# Fitting a two-helix minibinder to a PRTase-CE domain protein

The binder covers a surface formed by the target's N-terminal segment, the helical stretch that follows it, and loops near its C-terminus. The target is a PRTase-CE domain-containing protein from a marine sediment metagenome. All structures and outcomes here are computed predictions, with no binding measurements behind them.

Target sequence: MRFRCASHLGDIFMWPKEYGQLVDRIADQLEALRKKQSFTGMVFRGQSGAALAYPLSARLHIPLICVRKQGEQSHGSDVEGPQANVRRFIILDDFIETGQTIKDLLKAMDDQNKWNKPSKHNKVRCSGIVLYAEGYSEYWSKKFFTYKKKKIPIHYWG

Starting binder: NAALEAELESILKQKHTVHMQIKALSKKADEGPSDEIYDQLYALKVILKDLRNAKWAVRDKLAQ

In silico complex, binder last:
Amino acid sequence: MRFRCASHLGDIFMWPKEYGQLVDRIADQLEALRKKQSFTGMVFRGQSGAALAYPLSARLHIPLICVRKQGEQSHGSDVEGPQANVRRFIILDDFIETGQTIKDLLKAMDDQNKWNKPSKHNKVRCSGIVLYAEGYSEYWSKKFFTYKKKKIPIHYWG
Amino acid sequence: NAALEAELESILKQKHTVHMQIKALSKKADEGPSDEIYDQLYALKVILKDLRNAKWAVRDKLAQ
């Protein structure tokens, strides 16, 4: 039976060896990034984020933070993560088109700081965005994502 | 190395072109799947896969 394969996840669905190689390459890049930056968590949403988040977490032993949008009029997203202090995190996703997914993830993490009121030392902050597919237009080569006047590095490792 | 950087840029431009073709054909497949559309989509995805591997081969050389 031939299944519908219309998403950017097509290579992952069709070629397990290529998927494994993608995970291996991004794992190597993350280990190199760790030497330059301190991060202790990886934030993702949806199947596009999950495709890298779970194998990378298992390989690198880095905790995950899963964000999903709660229902209408919620003050934030439903966020599930480790019962441990994550102070710095990276975002994992396939690509950036409009930037709305990235903004939603950053807002969800800001809302965690707002609601939980951690000490200044324990506030969560984004240190980078990791993309595993080629983006569209301005986000295939843009070095930074701007959020609330802060520049967040974008890593194109797809 | 200017030659390797130029090669990388060329690969990225080709990947973008193939990616846009895959996007257009994927929309058509969503409207009405067929063996013909799936064969065309598979061929484009193979080209994209080969371009991805070529990209990483160049990146590996640049890292040395």

Each mutant is built on the running best and compared with it. Mutations are always in the binder, and carry forward only when the mutant becomes the running best.

## The polar rim

Problem: Were the binder to carry H16->Y + D39->E + K55->Y, how would it fare against the running best?

Solution: Likely on par, so the starting design stays. Y16 settles against target Y136, while E39 and Y55 give up salt bridges to target R2 and E134. Y55 hydrogen-bonds to the backbone of target Y156 instead. Gains and losses may cancel.

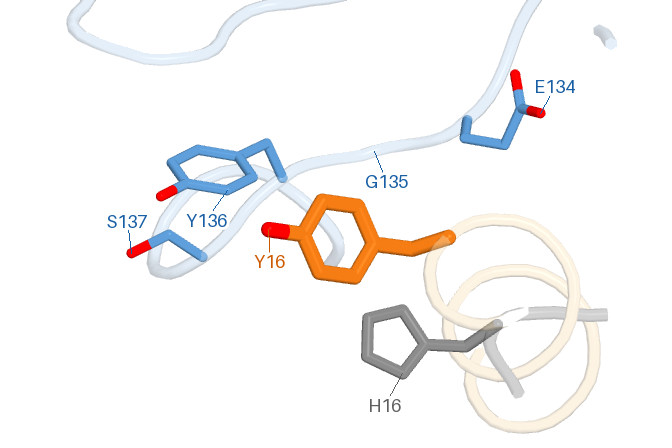
H16->Y near target E134, G135, Y136 and S137, with the old side chain gray, the new one orange and target residues blue. Here and below, any dashes link polar atoms that lie close in one sampled model; the text follows the consensus of the predictions, so the two can differ.

Problem: Weaker or stronger: the binder with R52->K + K55->G?

Solution: Neither, the prediction says. On helix 2, K52 keeps arginine's salt bridge to target D11 but drops the one to E18. G55 loses the links to target E134 and G158. These polar contacts appear dispensable in this design.

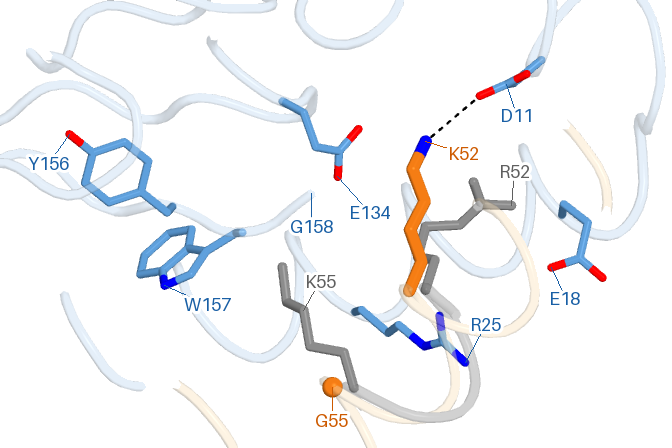
R52->K + K55->G with target D11, E18, E134 and G158.

Problem: Is the Y38->W + D39->Y mutant expected to keep, gain or lose binding?

Solution: Likely to keep it. W38 rests against target R2 and R4 as tyrosine does, so the larger ring finds no new partner. Y39 forfeits the salt bridge to target R2, again with no apparent net cost.

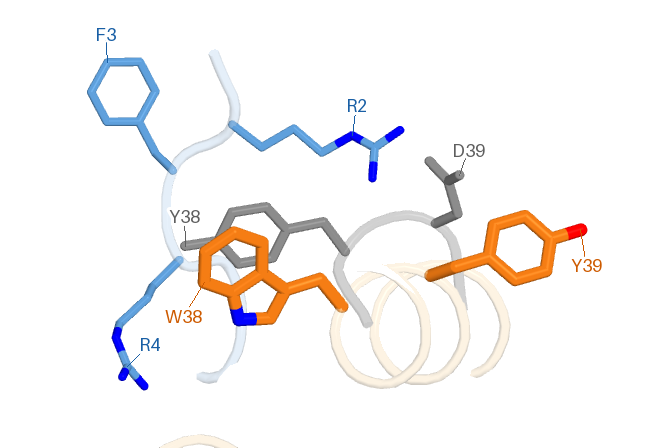
Y38->W + D39->Y beside target R2, F3 and R4.

## The middle of both helices

Problem: Is H19->D + V46->F likely to make the binder stickier?

Solution: No, likely unchanged. On helix 1, D19 keeps a hydrogen bond to target H8, but loses Y136 and brings negative charge close to E134. On helix 2, F46 only grazes target W15, which valine sits against. The contacts look poorer than the outcome suggests.

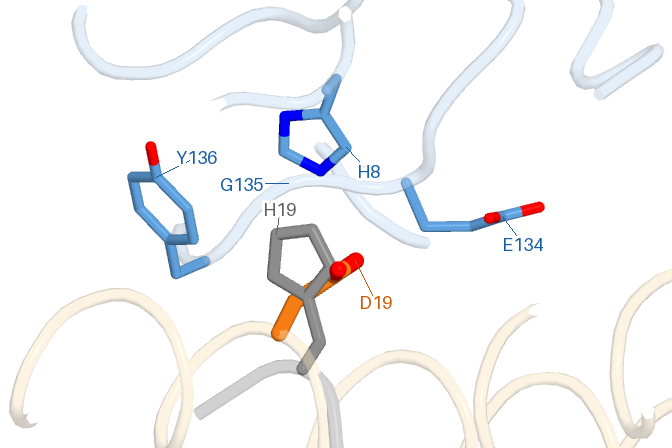
H19->D among target H8, E134, G135 and Y136.

Problem: True or false: K45->M would cost the binder some of its binding.

Solution: False; it is predicted to gain binding and becomes the running best. Lysine hydrogen-bonds to the backbone of target C5 and touches M14 and W15. Methionine gives up that bond but nestles among target C5, A6, S7, G10, M14 and W15. A flexible, uncharged chain probably suits this largely nonpolar hollow better than a charge that is costly to bury.

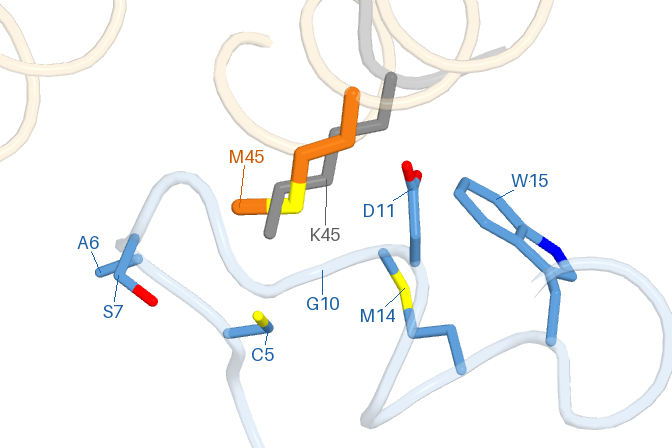
K45->M among target C5, A6, S7, G10, M14 and W15.

Problem: True or false: H19->L + D60->L strengthens binding.

Solution: False; predicted binding weakens. In the running best, H19 lies along target A133, G135 and Y136 and hydrogen-bonds to the E134 backbone. Leucine touches only target H8. Position 60 has no lasting contact either way, which points toward position 19, though the pair is not separated.

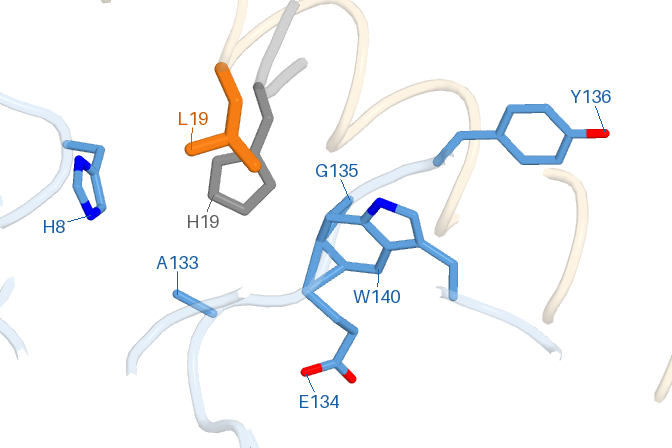
H19->L with target H8, A133, E134, G135 and Y136.

Problem: Were the binder to carry S26->F + D39->S + K49->M, how would it fare?

Solution: Likely level with the running best. F26 exchanges a hydrogen bond to the backbone of target A6 for contact with A6, S7 and H8, while binder L41 and M45 lose touch with A6. S39 drops the salt bridge to target R2. M49 lies against target W15 and E18 just as lysine does, suggesting that a slender chain matters more there than charge.

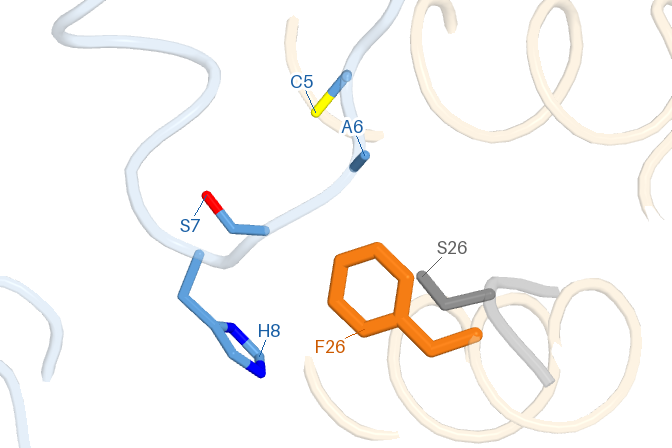
S26->F beside target C5, A6, S7 and H8.

Problem: Weaker or stronger: the binder with L48->F + R52->K?

Solution: Predicted stronger, and both mutations join the running best. F48 reaches target D11, whereas leucine has no lasting partner. K52 keeps the salt bridge to D11 and touches target E18 without pairing with its charge. The binder also shifts: its D30 forms a salt bridge with target R4, while its K13 and H16 leave target W140. The ring's longer reach may help, but neither mutation is tested alone.

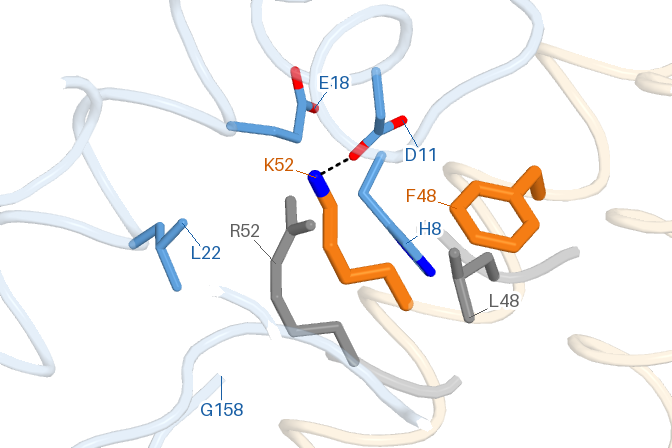
L48->F + R52->K with target H8, D11, E18, L22 and G158.

## The patches around target W140, W15 and H8

Problem: Is L12->I expected to keep, gain or lose binding?

Solution: Likely to keep it, so leucine stays. Early in helix 1, leucine touches target E134 and W140, and isoleucine retains only W140. A nonpolar side chain of the same size seems to serve equally well.

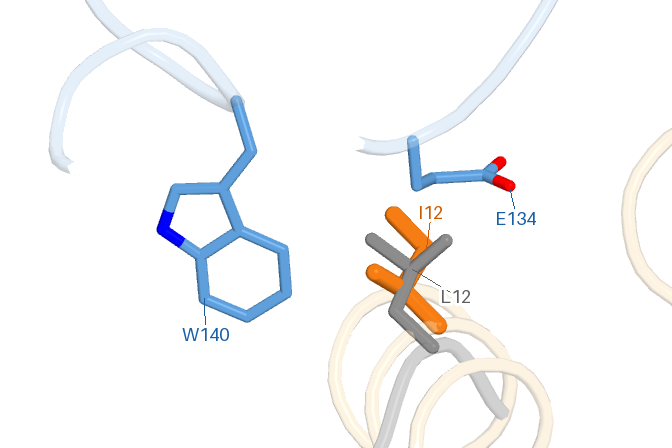
L12->I beside target E134 and W140.

Problem: Is K49->W likely to make the binder stickier?

Solution: No, likely far less sticky. Lysine lies against target W15 and E18, but with tryptophan the binder cannot be placed reliably, so there are no new contacts to interpret. Since methionine is tolerated here in an earlier mutant, bulk is a likelier cause than lost charge.

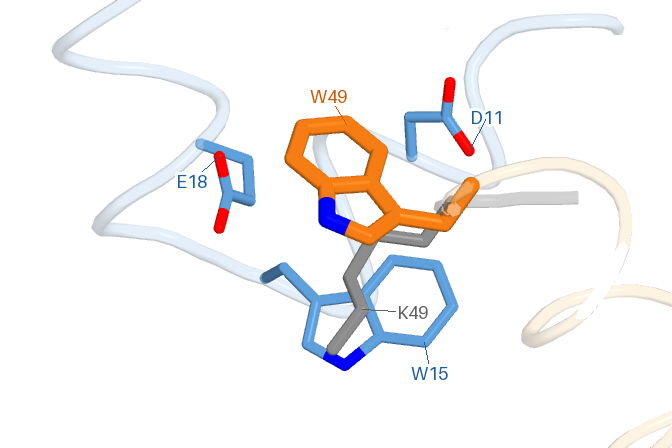
K49->W with target D11, W15 and E18.

Problem: True or false: H19->V would cost the binder some of its binding.

Solution: True; the predicted loss is large. H19 now rests against target H8 and hydrogen-bonds to the A6 backbone. Valine does neither and touches target Y136 instead. Its short, branched side chain probably cannot span the gap to H8, and it is also less comfortable in a helix.

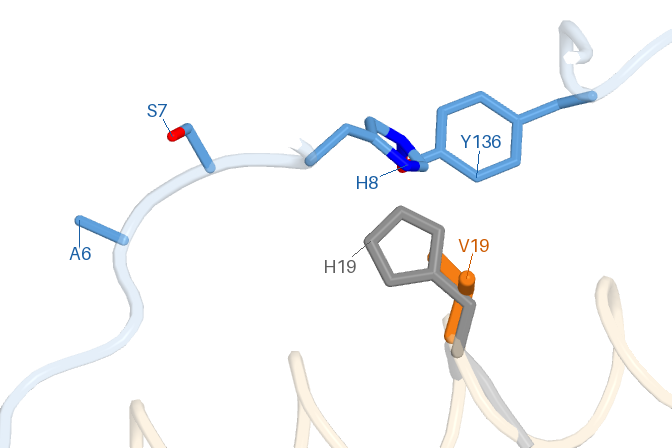
H19->V among target A6, S7, H8 and Y136.

Problem: True or false: L12->F strengthens binding.

Solution: False; predicted binding is essentially unchanged. Phenylalanine keeps leucine's contacts with target E134 and W140 and adds Y136. The site apparently has room for a ring without rewarding it.

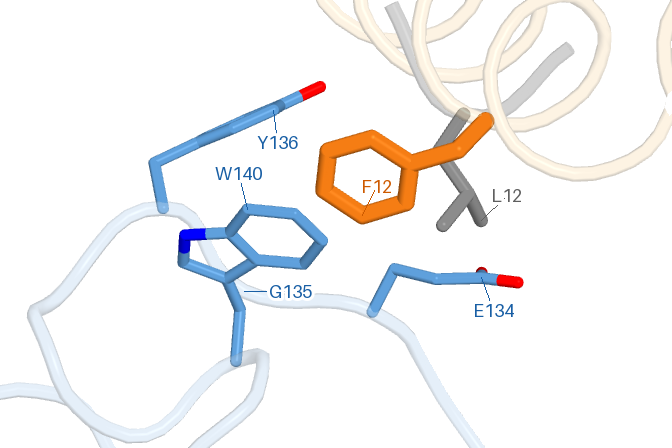
L12->F beside target E134, G135, Y136 and W140.

## The far ends of the helices

Problem: Were the binder to carry D30->L + D60->H, how would it fare against the running best?

Solution: Likely far worse. In the current pose, D30 pairs with target R4 and D60 with target R25. L30 still touches R4 but cannot match its charge, and H60 has no lasting contact. Binder W56 also slips off target Q21 and L22. Losing salt bridges at opposite ends may loosen the whole interface, though each mutation's share is unknown.

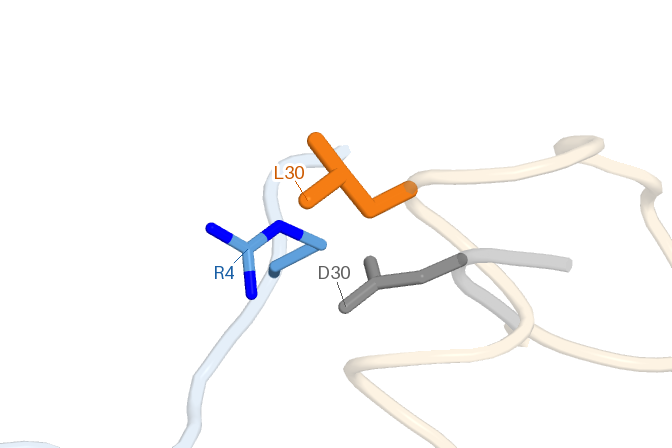
D30->L beside target R4.

Problem: Weaker or stronger: the binder with K55->H?

Solution: Weaker, by prediction. Histidine keeps the hydrogen bond to the backbone of target G158 but loses the salt bridge to E134. The binder shifts, breaking its K15 and D30 salt bridges to target E134 and R4. Earlier mutants tolerate tyrosine or glycine at 55, so the cost may come from disturbing this particular pose.

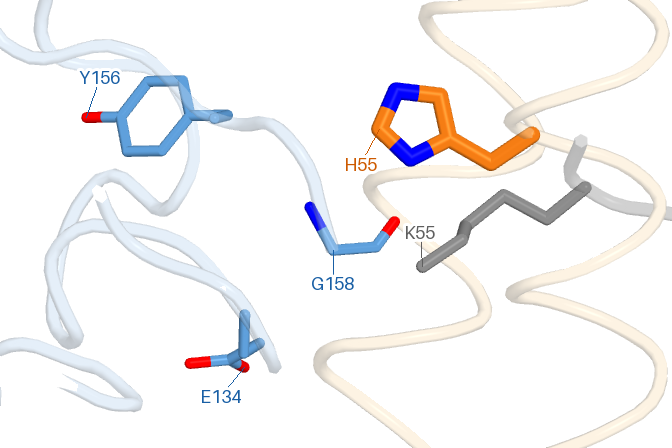
K55->H with target E134, Y156 and G158.

## Helix 1 and its neighbors on helix 2

Problem: Is H19->F expected to keep, gain or lose binding?

Solution: Likely to gain it, and this is the new running best. Phenylalanine gives up the hydrogen bond to the backbone of target A6 but covers S7 as well as H8. Binder S26 gains a hydrogen bond to the backbone of target C5. A broad, flat ring plausibly fits better than leucine or valine, although aspartate, which hydrogen-bonds to H8, is tolerated in an earlier pair.

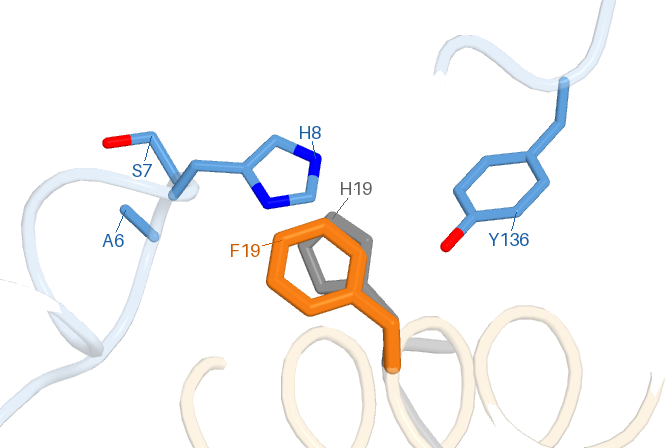
H19->F among target A6, S7, H8 and Y136.

Problem: Is L12->G + D30->E likely to make the binder stickier?

Solution: No, likely much less sticky. G12 only brushes target E134 and W140, whereas E30 preserves the salt bridge to target R4. Binder K55 and W56 also lose contacts with target G158 and Q21, respectively. Glycine is the likelier cause, since it removes a nonpolar side chain and tends to destabilize helices, but it is not tested alone.

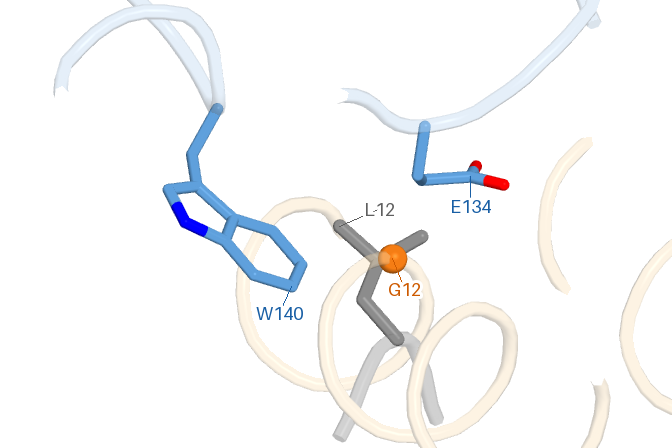
L12->G beside target E134 and W140.

Problem: True or false: F19->Y + F48->Y would cost the binder some of its binding.

Solution: True; a great deal is predicted to be lost. Y19 still touches target S7 and H8, and Y48 still touches target D11, so the contacts do not explain the drop. One or both added hydroxyls may be buried without a hydrogen-bond partner.

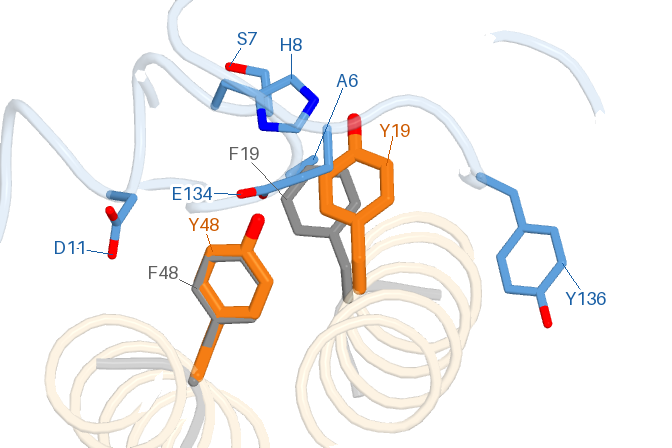
F19->Y + F48->Y with target S7, H8, D11 and Y136.

Problem: True or false: L12->I + M20->Q + N53->L strengthens binding.

Solution: True; predicted binding improves, and all three carry forward. I12 keeps target E134 but leaves W140. Q20 grazes target Y136, where methionine has no lasting contact, and L53 skims target E18 and Q21 just as asparagine does. These small changes do not account for the gain, and L12->I alone makes no clear difference in an earlier design.

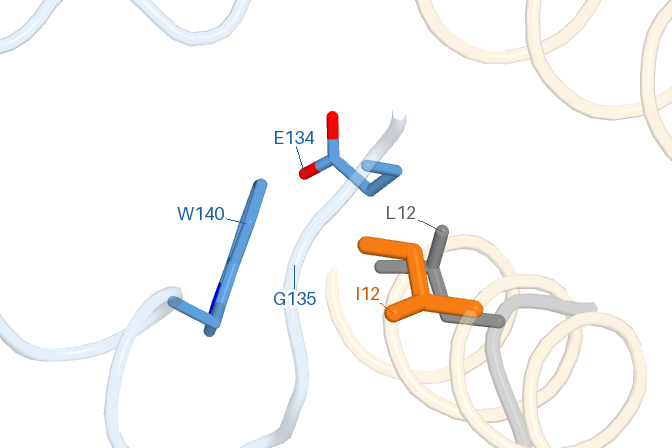
L12->I beside target E134, G135 and W140.

## The whole interface

The best design overall carries L12->I + H19->F + M20->Q + K45->M + L48->F + R52->K + N53->L. It is predicted to bind far better than the starting design, with a confidently modelled interface.

Final binder: NAALEAELESIIKQKHTVFQQIKALSKKADEGPSDEIYDQLYALMVIFKDLKLAKWAVRDKLAQ

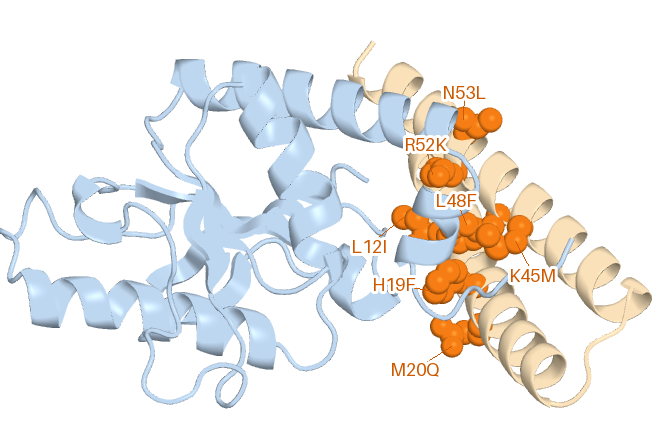
The final complex, with the target pale blue, the binder pale orange and side chains that differ from the start as orange spheres.

## What this target wants

The predictions favor a nonpolar center. The clearest evidence is for methionine at binder position 45, finally seated against target F3, C5 and M14, and phenylalanine at 19, over target S7 and H8. Binder F48 and K52 are favored as a pair at target D11. Binder Y42, V46 and a slender side chain at 49 cover target W15, while W56 lies across target Q21, L22 and R25. Position 12 accepts leucine, isoleucine or phenylalanine.

At the edges, the predictions favor keeping complementary charges: binder D30 and D60 opposite target R4 and R25, and K55 opposite target E134. Position 39 appears forgiving.

They argue against valine at 19, tryptophan at 49 and histidine at 55. Leucine at 19, glycine at 12, tyrosines at 19 and 48, and removal of the acids at 30 and 60 also look risky, though these are seen only in combined mutants.